Engineer: The target is a DUF4488 domain-containing protein from Chitinophaga.

Target sequence: MKGKTSNGFSEDEKAAGMVLYQTSDGSAVIVYQFSFILADGIAGAFPAMIKLTGMNMKRLFLGMTFFLSLVCSDIFAQQTKPARQLREGTHNFTLQWISWDKPGKVQIKKQQDGTFTVKGEQRGNDGDFVTIDGTLTVVTFAEMTFTGKIQTRYANINKGEVCDKTGTYHFLAKGARKYWRLQEMDNCEGNNVVDYVDIYF

Starting binder: MSEGFLIIIVKKDGTIIVLAFVDDDGEPNYVLLAVASMKREELKEVFNILKEVAKKTKDEELKKALLAIMQLLMDKAQEEEDD

All structures and binding effects here come from computation, not measurement.

The first mutant combines Ala36Ile and Asp82Asn. Binder Ala36 has no lasting target contact, while Asp82 forms a salt bridge with target Arg177. How does it fare?

Analyst: It scores far below the parent, the starting binder. Ile36 makes no contact either, and Asn82 only grazes target Ala176. Losing the charge pair is a plausible cause, though Ile36 could also disturb the binder's fold.

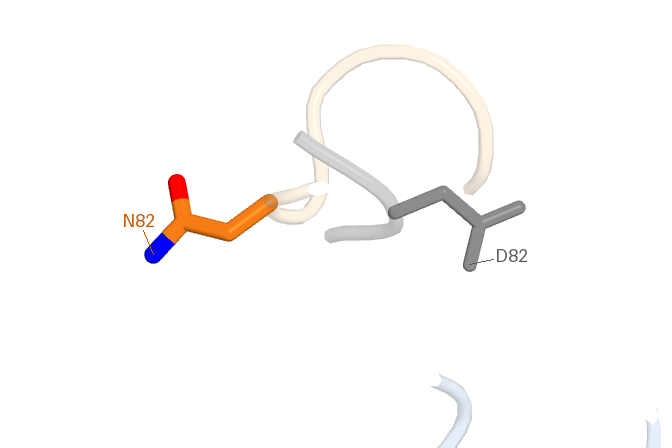
Asp82Asn, with the old side chain gray and the new orange; target residues, blue in close-ups, are too distant to appear. Here and below, any dashes link polar atoms that lie close in one sampled model; a bond that most other predictions lack is treated as absent in the text.

Engineer: What about Arg40Tyr with Leu67Phe? Binder Arg40 brushes target Trp100, and Leu67, in the third helix, rests against target Trp97 and Ile157.

Analyst: This scores level with the parent, which stays. Tyr40 lies against Trp100, while Phe67 keeps Ile157 and trades Trp97 for Asn156. The rings seem to fit without adding anything overall.

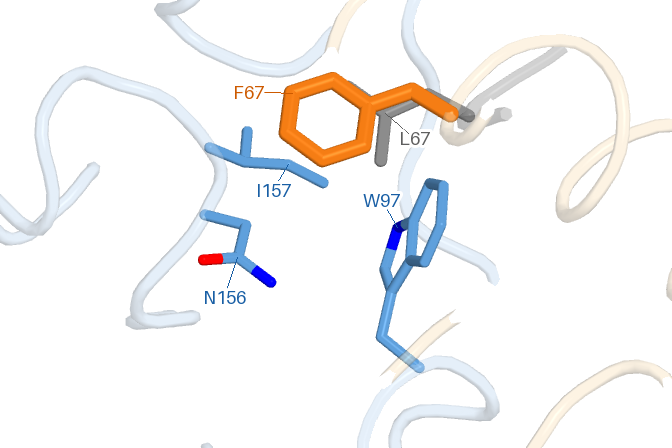
Leu67Phe with target Trp97, Asn156 and Ile157.

Engineer: Next are Met1Gly and Glu81Met. Binder Met1 lies along target Ser35, Phe36 and Ile37, and Glu81 skims target Tyr179 and Tyr200.

Analyst: There is no real change, so neither is kept. The binder shifts, leaving Gly1 just touching Phe36 and Met81 just touching Tyr179. The N-terminal packing looks dispensable.

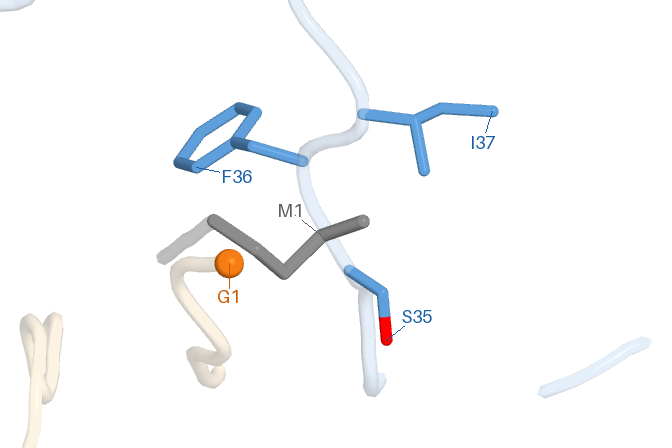
Met1Gly with target Ser35, Phe36 and Ile37.

Engineer: And Gly4His with Lys56Gln? Gly4, in the binder's first strand, makes a backbone hydrogen bond with target Phe34. Lys56 leans on target Tyr21 and bonds to the Gln22 backbone.

Analyst: The mutant ties with the parent and is set aside. Both new residues preserve those contacts, and His4 adds packing against target Phe34, Ser35 and Phe36. But the pose moves and binder Ser2, Leu6 and Val22 lose contacts nearby, so gains and losses may cancel.

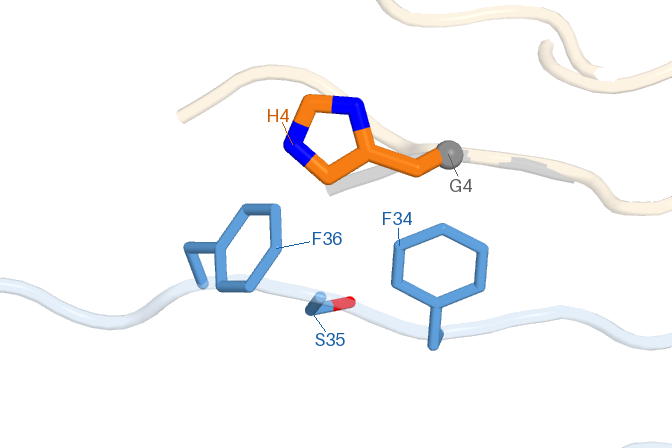
Gly4His with target Phe34, Ser35 and Phe36.

Engineer: Take Met74Gln and Glu81Asp, both in the third helix. Met74 sits against target Gln96, Trp97, Trp100 and Tyr196, while Glu81 has only its light contacts with the two tyrosines.

Analyst: This scores above the parent and replaces it. Gln74 keeps all those neighbors except Trp100. Asp81 packs against target Tyr179 and hydrogen-bonds to it, and binder Lys51 gains a bond to the target's Trp97 backbone. The shorter acid may be better placed for the tyrosine hydroxyl, but the mutations' contributions can't be separated.

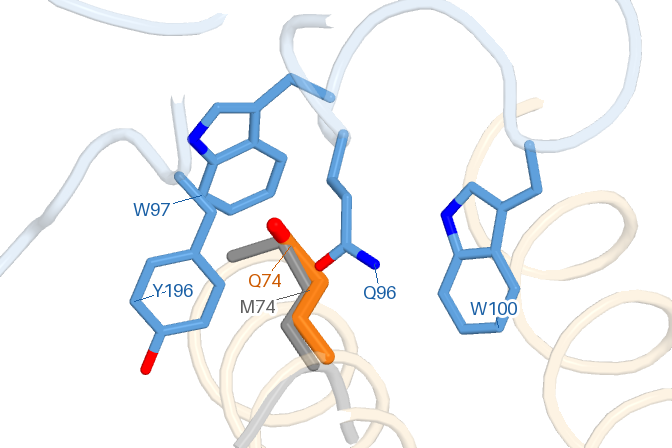
Met74Gln with target Gln96, Trp97, Trp100 and Tyr196.

Engineer: Now Lys51Phe and Glu52Tyr, in the second helix. Lys51 bonds to the backbone of target Trp97 and Ile98 and touches Tyr154. Glu52 lies against target Thr23 and hydrogen-bonds with Ser24.

Analyst: It scores far below the parent and is dropped. No reliable binding arrangement emerges, so the new contacts are unknown. Phenylalanine can't supply lysine's side-chain hydrogen bonds, and two adjacent rings may crowd the site.

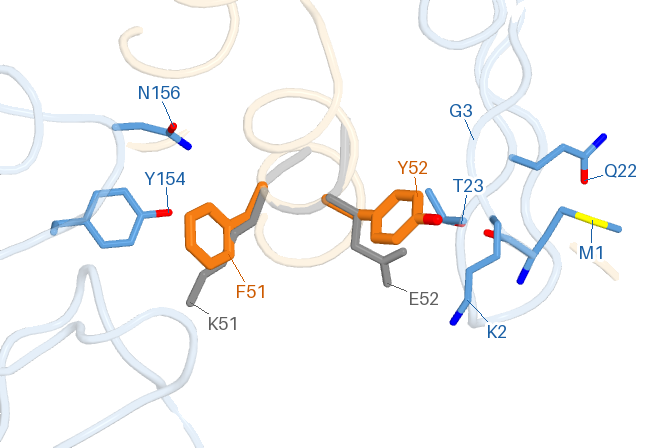
Lys51Phe and Glu52Tyr overlaid on the parent's pose, with target residues including Gln22, Thr23, Tyr154 and Asn156.

Engineer: How do Lys12Glu and Pro28Phe do? Both are in binder loops. Lys12 grazes target Asp25, Gly26 and Ser27, and Pro28 has no stable contact.

Analyst: They score below the parent, so it stands. Glu12 meets Gly26, Phe28 finds no partner, and binder Gln71 loses its packing with target Trp97. An acid near Asp25 may be unfavorable, or the loop may need proline's rigidity; the contacts don't settle it.

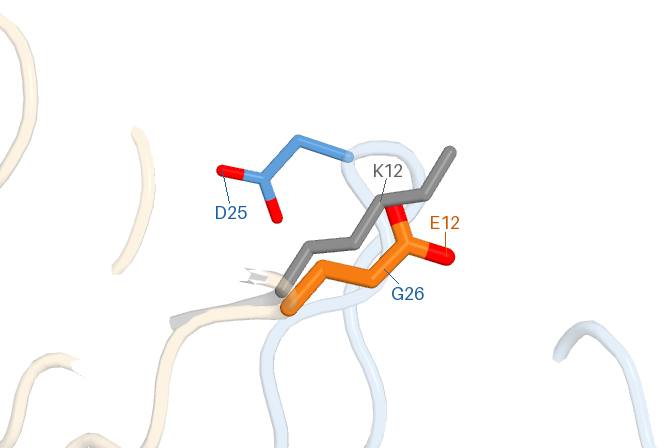
Lys12Glu with target Asp25 and Gly26.

Engineer: Consider Phe47Trp with Leu67Gln. Binder Phe47 nestles against target Trp97 and Trp100, and Leu67 currently touches Trp97 and Asn156.

Analyst: The pair scores far below the parent and is discarded. The complex can't be placed with confidence. Both mutations alter the packing around Trp97, where a larger ring might not fit and a polar amide might replace leucine poorly. Either could be responsible.

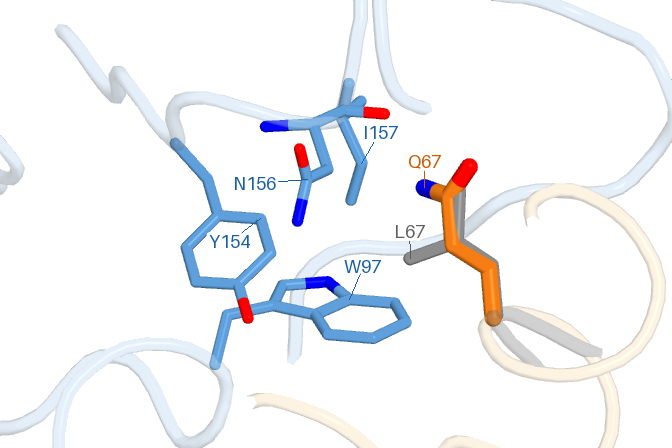
Leu67Gln overlaid on the parent's pose, with target Trp97, Tyr154, Asn156 and Ile157.

Engineer: What happens with Val10Trp and Asp82Leu? Binder Val10 pairs through its backbone with target Ala28, and Asp82 has its salt bridge to Arg177.

Analyst: Against the parent, this scores far below and goes no further. Trp10 keeps the backbone bond, but Leu82 merely rests on target Ala176 and Arg177. The binder shifts, Gln71 and Gln74 leave target Trp97, and Asp81 loses its bond to Tyr179. A second heavy loss without an acid at 82 suggests that charge matters, although bulky Trp10 could contribute.

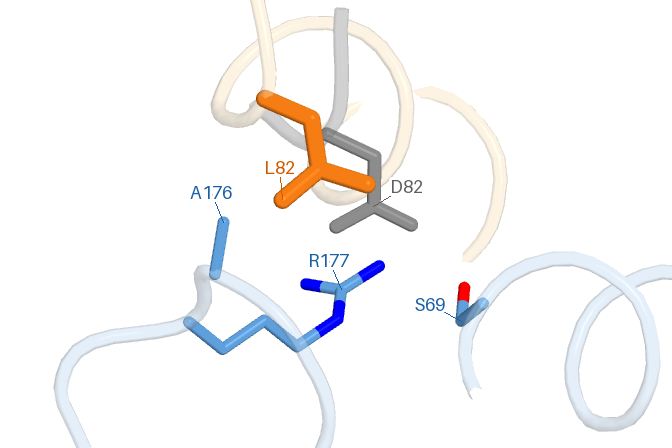
Asp82Leu with target Ser69, Ala176 and Arg177.

Engineer: Then come Lys58Asp and Gln78Thr. Binder Lys58, in a loop, has no persistent contact. Gln78, in the third helix, touches target Arg177 and hydrogen-bonds to Arg181.

Analyst: The mutant scores above the parent and takes its place. Thr78 keeps the Arg181 bond and now packs against that residue, while binder Asp82 gains a backbone bond with target Ala176. A shorter side chain may let the helix end settle more snugly. Asp58 makes no contact, but could help indirectly.

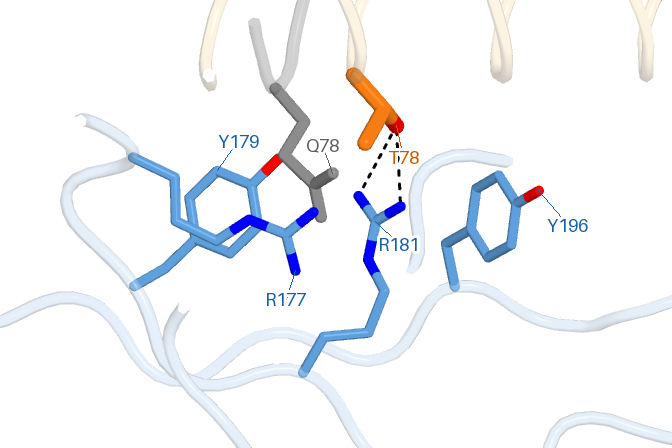
Gln78Thr with target Arg177, Tyr179, Arg181 and Tyr196.

Engineer: What of Val22Ser and Glu52Ile? Val22, in the binder's second strand, hardly reaches target Phe34, and Glu52 touches Thr23 and bonds to Ser24.

Analyst: They score on a par with the parent and aren't retained. Ser22 brushes target Leu38, and Ile52 keeps only Thr23. The Ser24 bonds appear expendable, so their loss alone probably doesn't explain the result for Lys51Phe with Glu52Tyr.

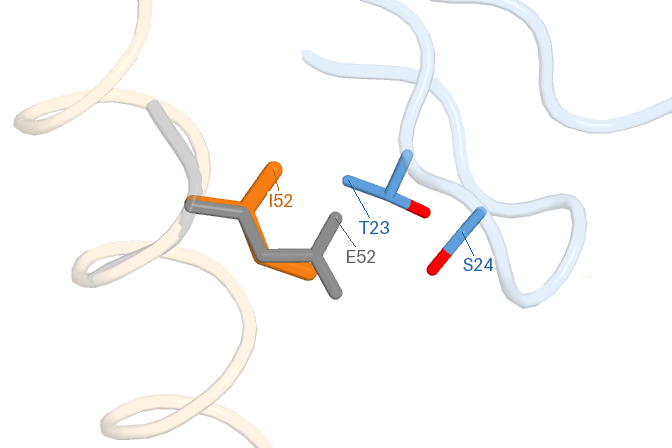
Glu52Ile with target Thr23 and Ser24.

Engineer: Next, Lys55Asn and Glu61Asp. Binder Lys55 forms a salt bridge with target Asp126, while Glu61 has no regular partner.

Analyst: The score is essentially unchanged, and so is the parent. Asn55 hydrogen-bonds to target Asn156 instead, perhaps making up for the bridge. Asp61 stays out of contact.

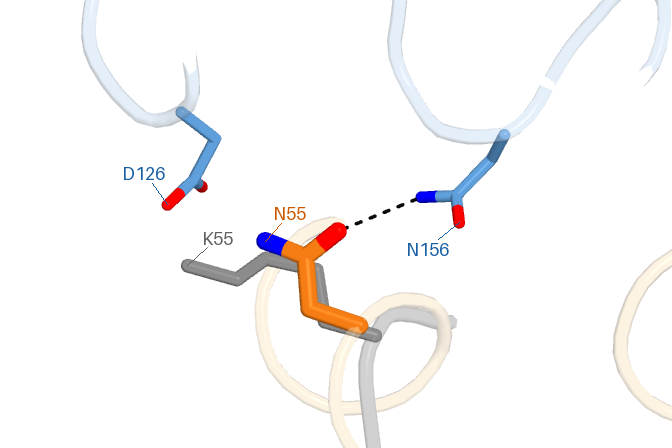
Lys55Asn with target Asp126 and Asn156.

Engineer: And Lys55Asp with Gln74Met? That reverses the charge facing Asp126 and restores methionine where glutamine touches target Gln96, Trp97 and Tyr196.

Analyst: It scores even with the parent, which remains. Asp55 bonds to Asn156 despite the like charge of Asp126 nearby, and Met74 has the same neighbors as glutamine. Both sites seem tolerant, hinting that Asp81 mattered more than Gln74 in the earlier gain.

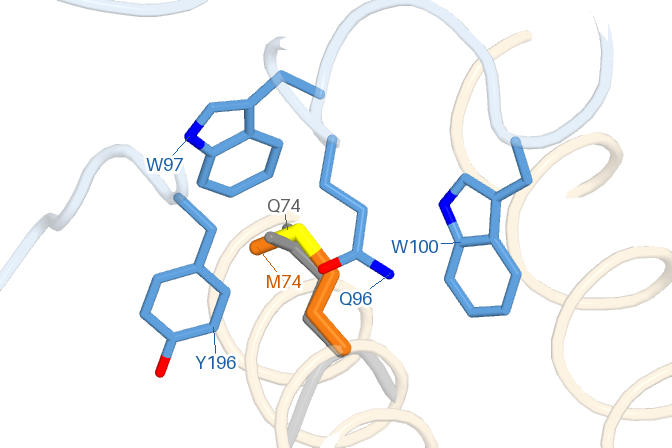
Gln74Met with target Gln96, Trp97, Trp100 and Tyr196.

Engineer: How about Ala20Pro and Asp59Asn? Ala20, in the binder's second strand, has no sustained contact, and loop residue Asp59 lightly touches target Gln33.

Analyst: This one scores above the parent and is carried forward. Asn59 hydrogen-bonds to Gln33, while binder Arg40 packs against target Trp100 and Ile49 against Asp25. An amide can both donate and accept hydrogen bonds, which may suit glutamine. Pro20 makes no contact, though it might reshape the binder.

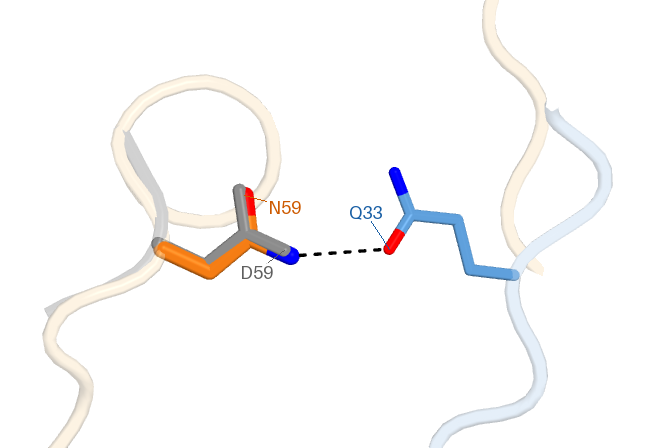
Asp59Asn with target Gln33.

Engineer: Suppose Gly26Glu joins Lys56Gln. Binder Gly26 is in a loop without steady contacts, and Lys56 still meets target Tyr21 and the Gln22 backbone.

Analyst: The result matches the parent, so neither is adopted. Glu26 stays clear of the target, and Gln56 again reproduces lysine's contacts. Position 56 seems to work through reach and hydrogen bonding, without needing charge.

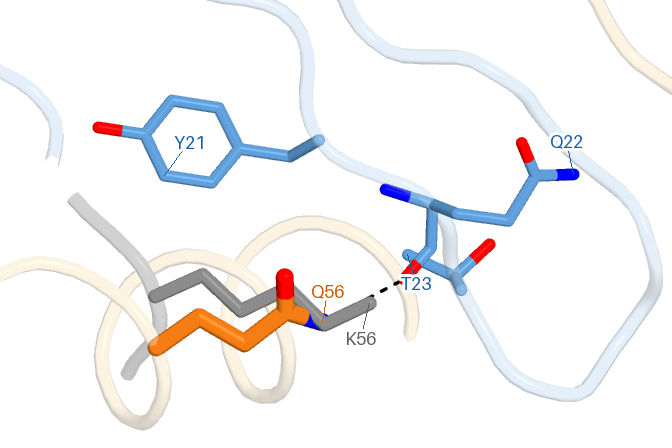
Lys56Gln with target Tyr21, Gln22 and Thr23.

Engineer: And Gly26Glu with Val35Ile, in the first helix? Neither original residue holds a target contact.

Analyst: It scores neither above nor below, and the parent stays. The replacements make no contacts either. Binder Val22 gains packing with target Phe34 while Arg40 loses Trp100, apparently to no net effect.

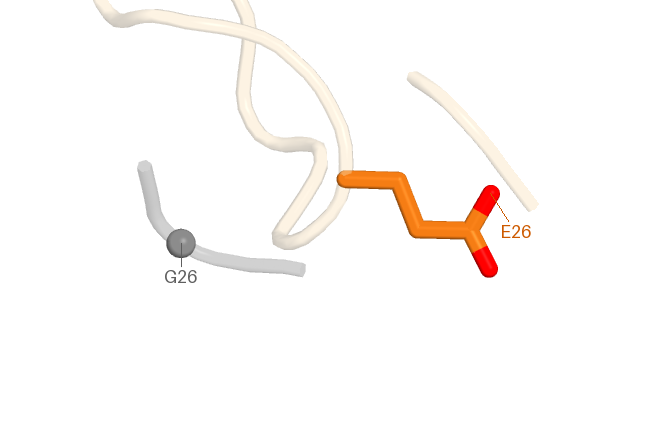
Gly26Glu, with no target residue near enough to draw.

Engineer: What about Leu67Thr and Asp82Glu? Leu67 sits against target Trp97 and Ile157. Asp82 has its Arg177 salt bridge and a backbone bond with Ala176.

Analyst: This scores about the same as the parent and isn't kept. Thr67 retains both neighbors, so a small polar residue can serve there. Glu82 loses the backbone bond but keeps the bridge, consistent with charge mattering more than length.

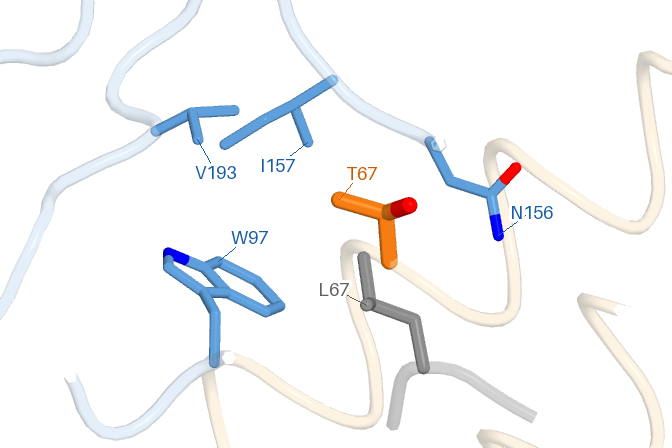
Leu67Thr with target Trp97, Asn156, Ile157 and Val193.

Engineer: Which design is best overall?

Analyst: The one carrying Ala20Pro, Lys58Asp, Asp59Asn, Met74Gln, Gln78Thr and Glu81Asp. It scores far above the start, with a confidently predicted interface.

Its sequence: MSEGFLIIIVKKDGTIIVLPFVDDDGEPNYVLLAVASMKREELKEVFNILKEVAKKTDNEELKKALLAIMQLLQDKATEEDDD

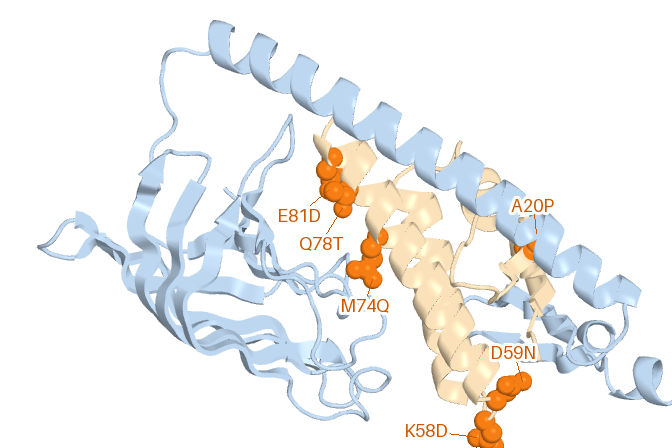
The whole final complex, with the target pale blue, the binder pale orange and side chains that differ from the start as orange spheres.

Engineer: So what does this target want from a binder?

Analyst: The predictions favor a strand, binder residues 4 to 10, paired through its backbone with target Ala28 to Phe34. Alongside it, nonpolar Leu43, Phe47, Leu67, Met70 and Ala77 cover target Trp97 and Trp100, while Val53 and Leu62 meet target Tyr21.

Polar contacts complete the site: binder Lys51 to the target's Trp97 and Ile98 backbone, Asn59 to Gln33, Thr78 to Arg181, Asp81 to Tyr179, and an acid at 82 to Arg177. Binder positions 1, 55, 56 and 74 look tolerant, and 67 accepts phenylalanine or threonine.

The predictions argue against neutralizing position 82, placing rings at both 51 and 52, or combining Phe47Trp with Leu67Gln. Val10Trp, Ala36Ile, Lys12Glu and Pro28Phe also deserve caution. Because every mutation comes paired with another, each single-residue preference remains an inference.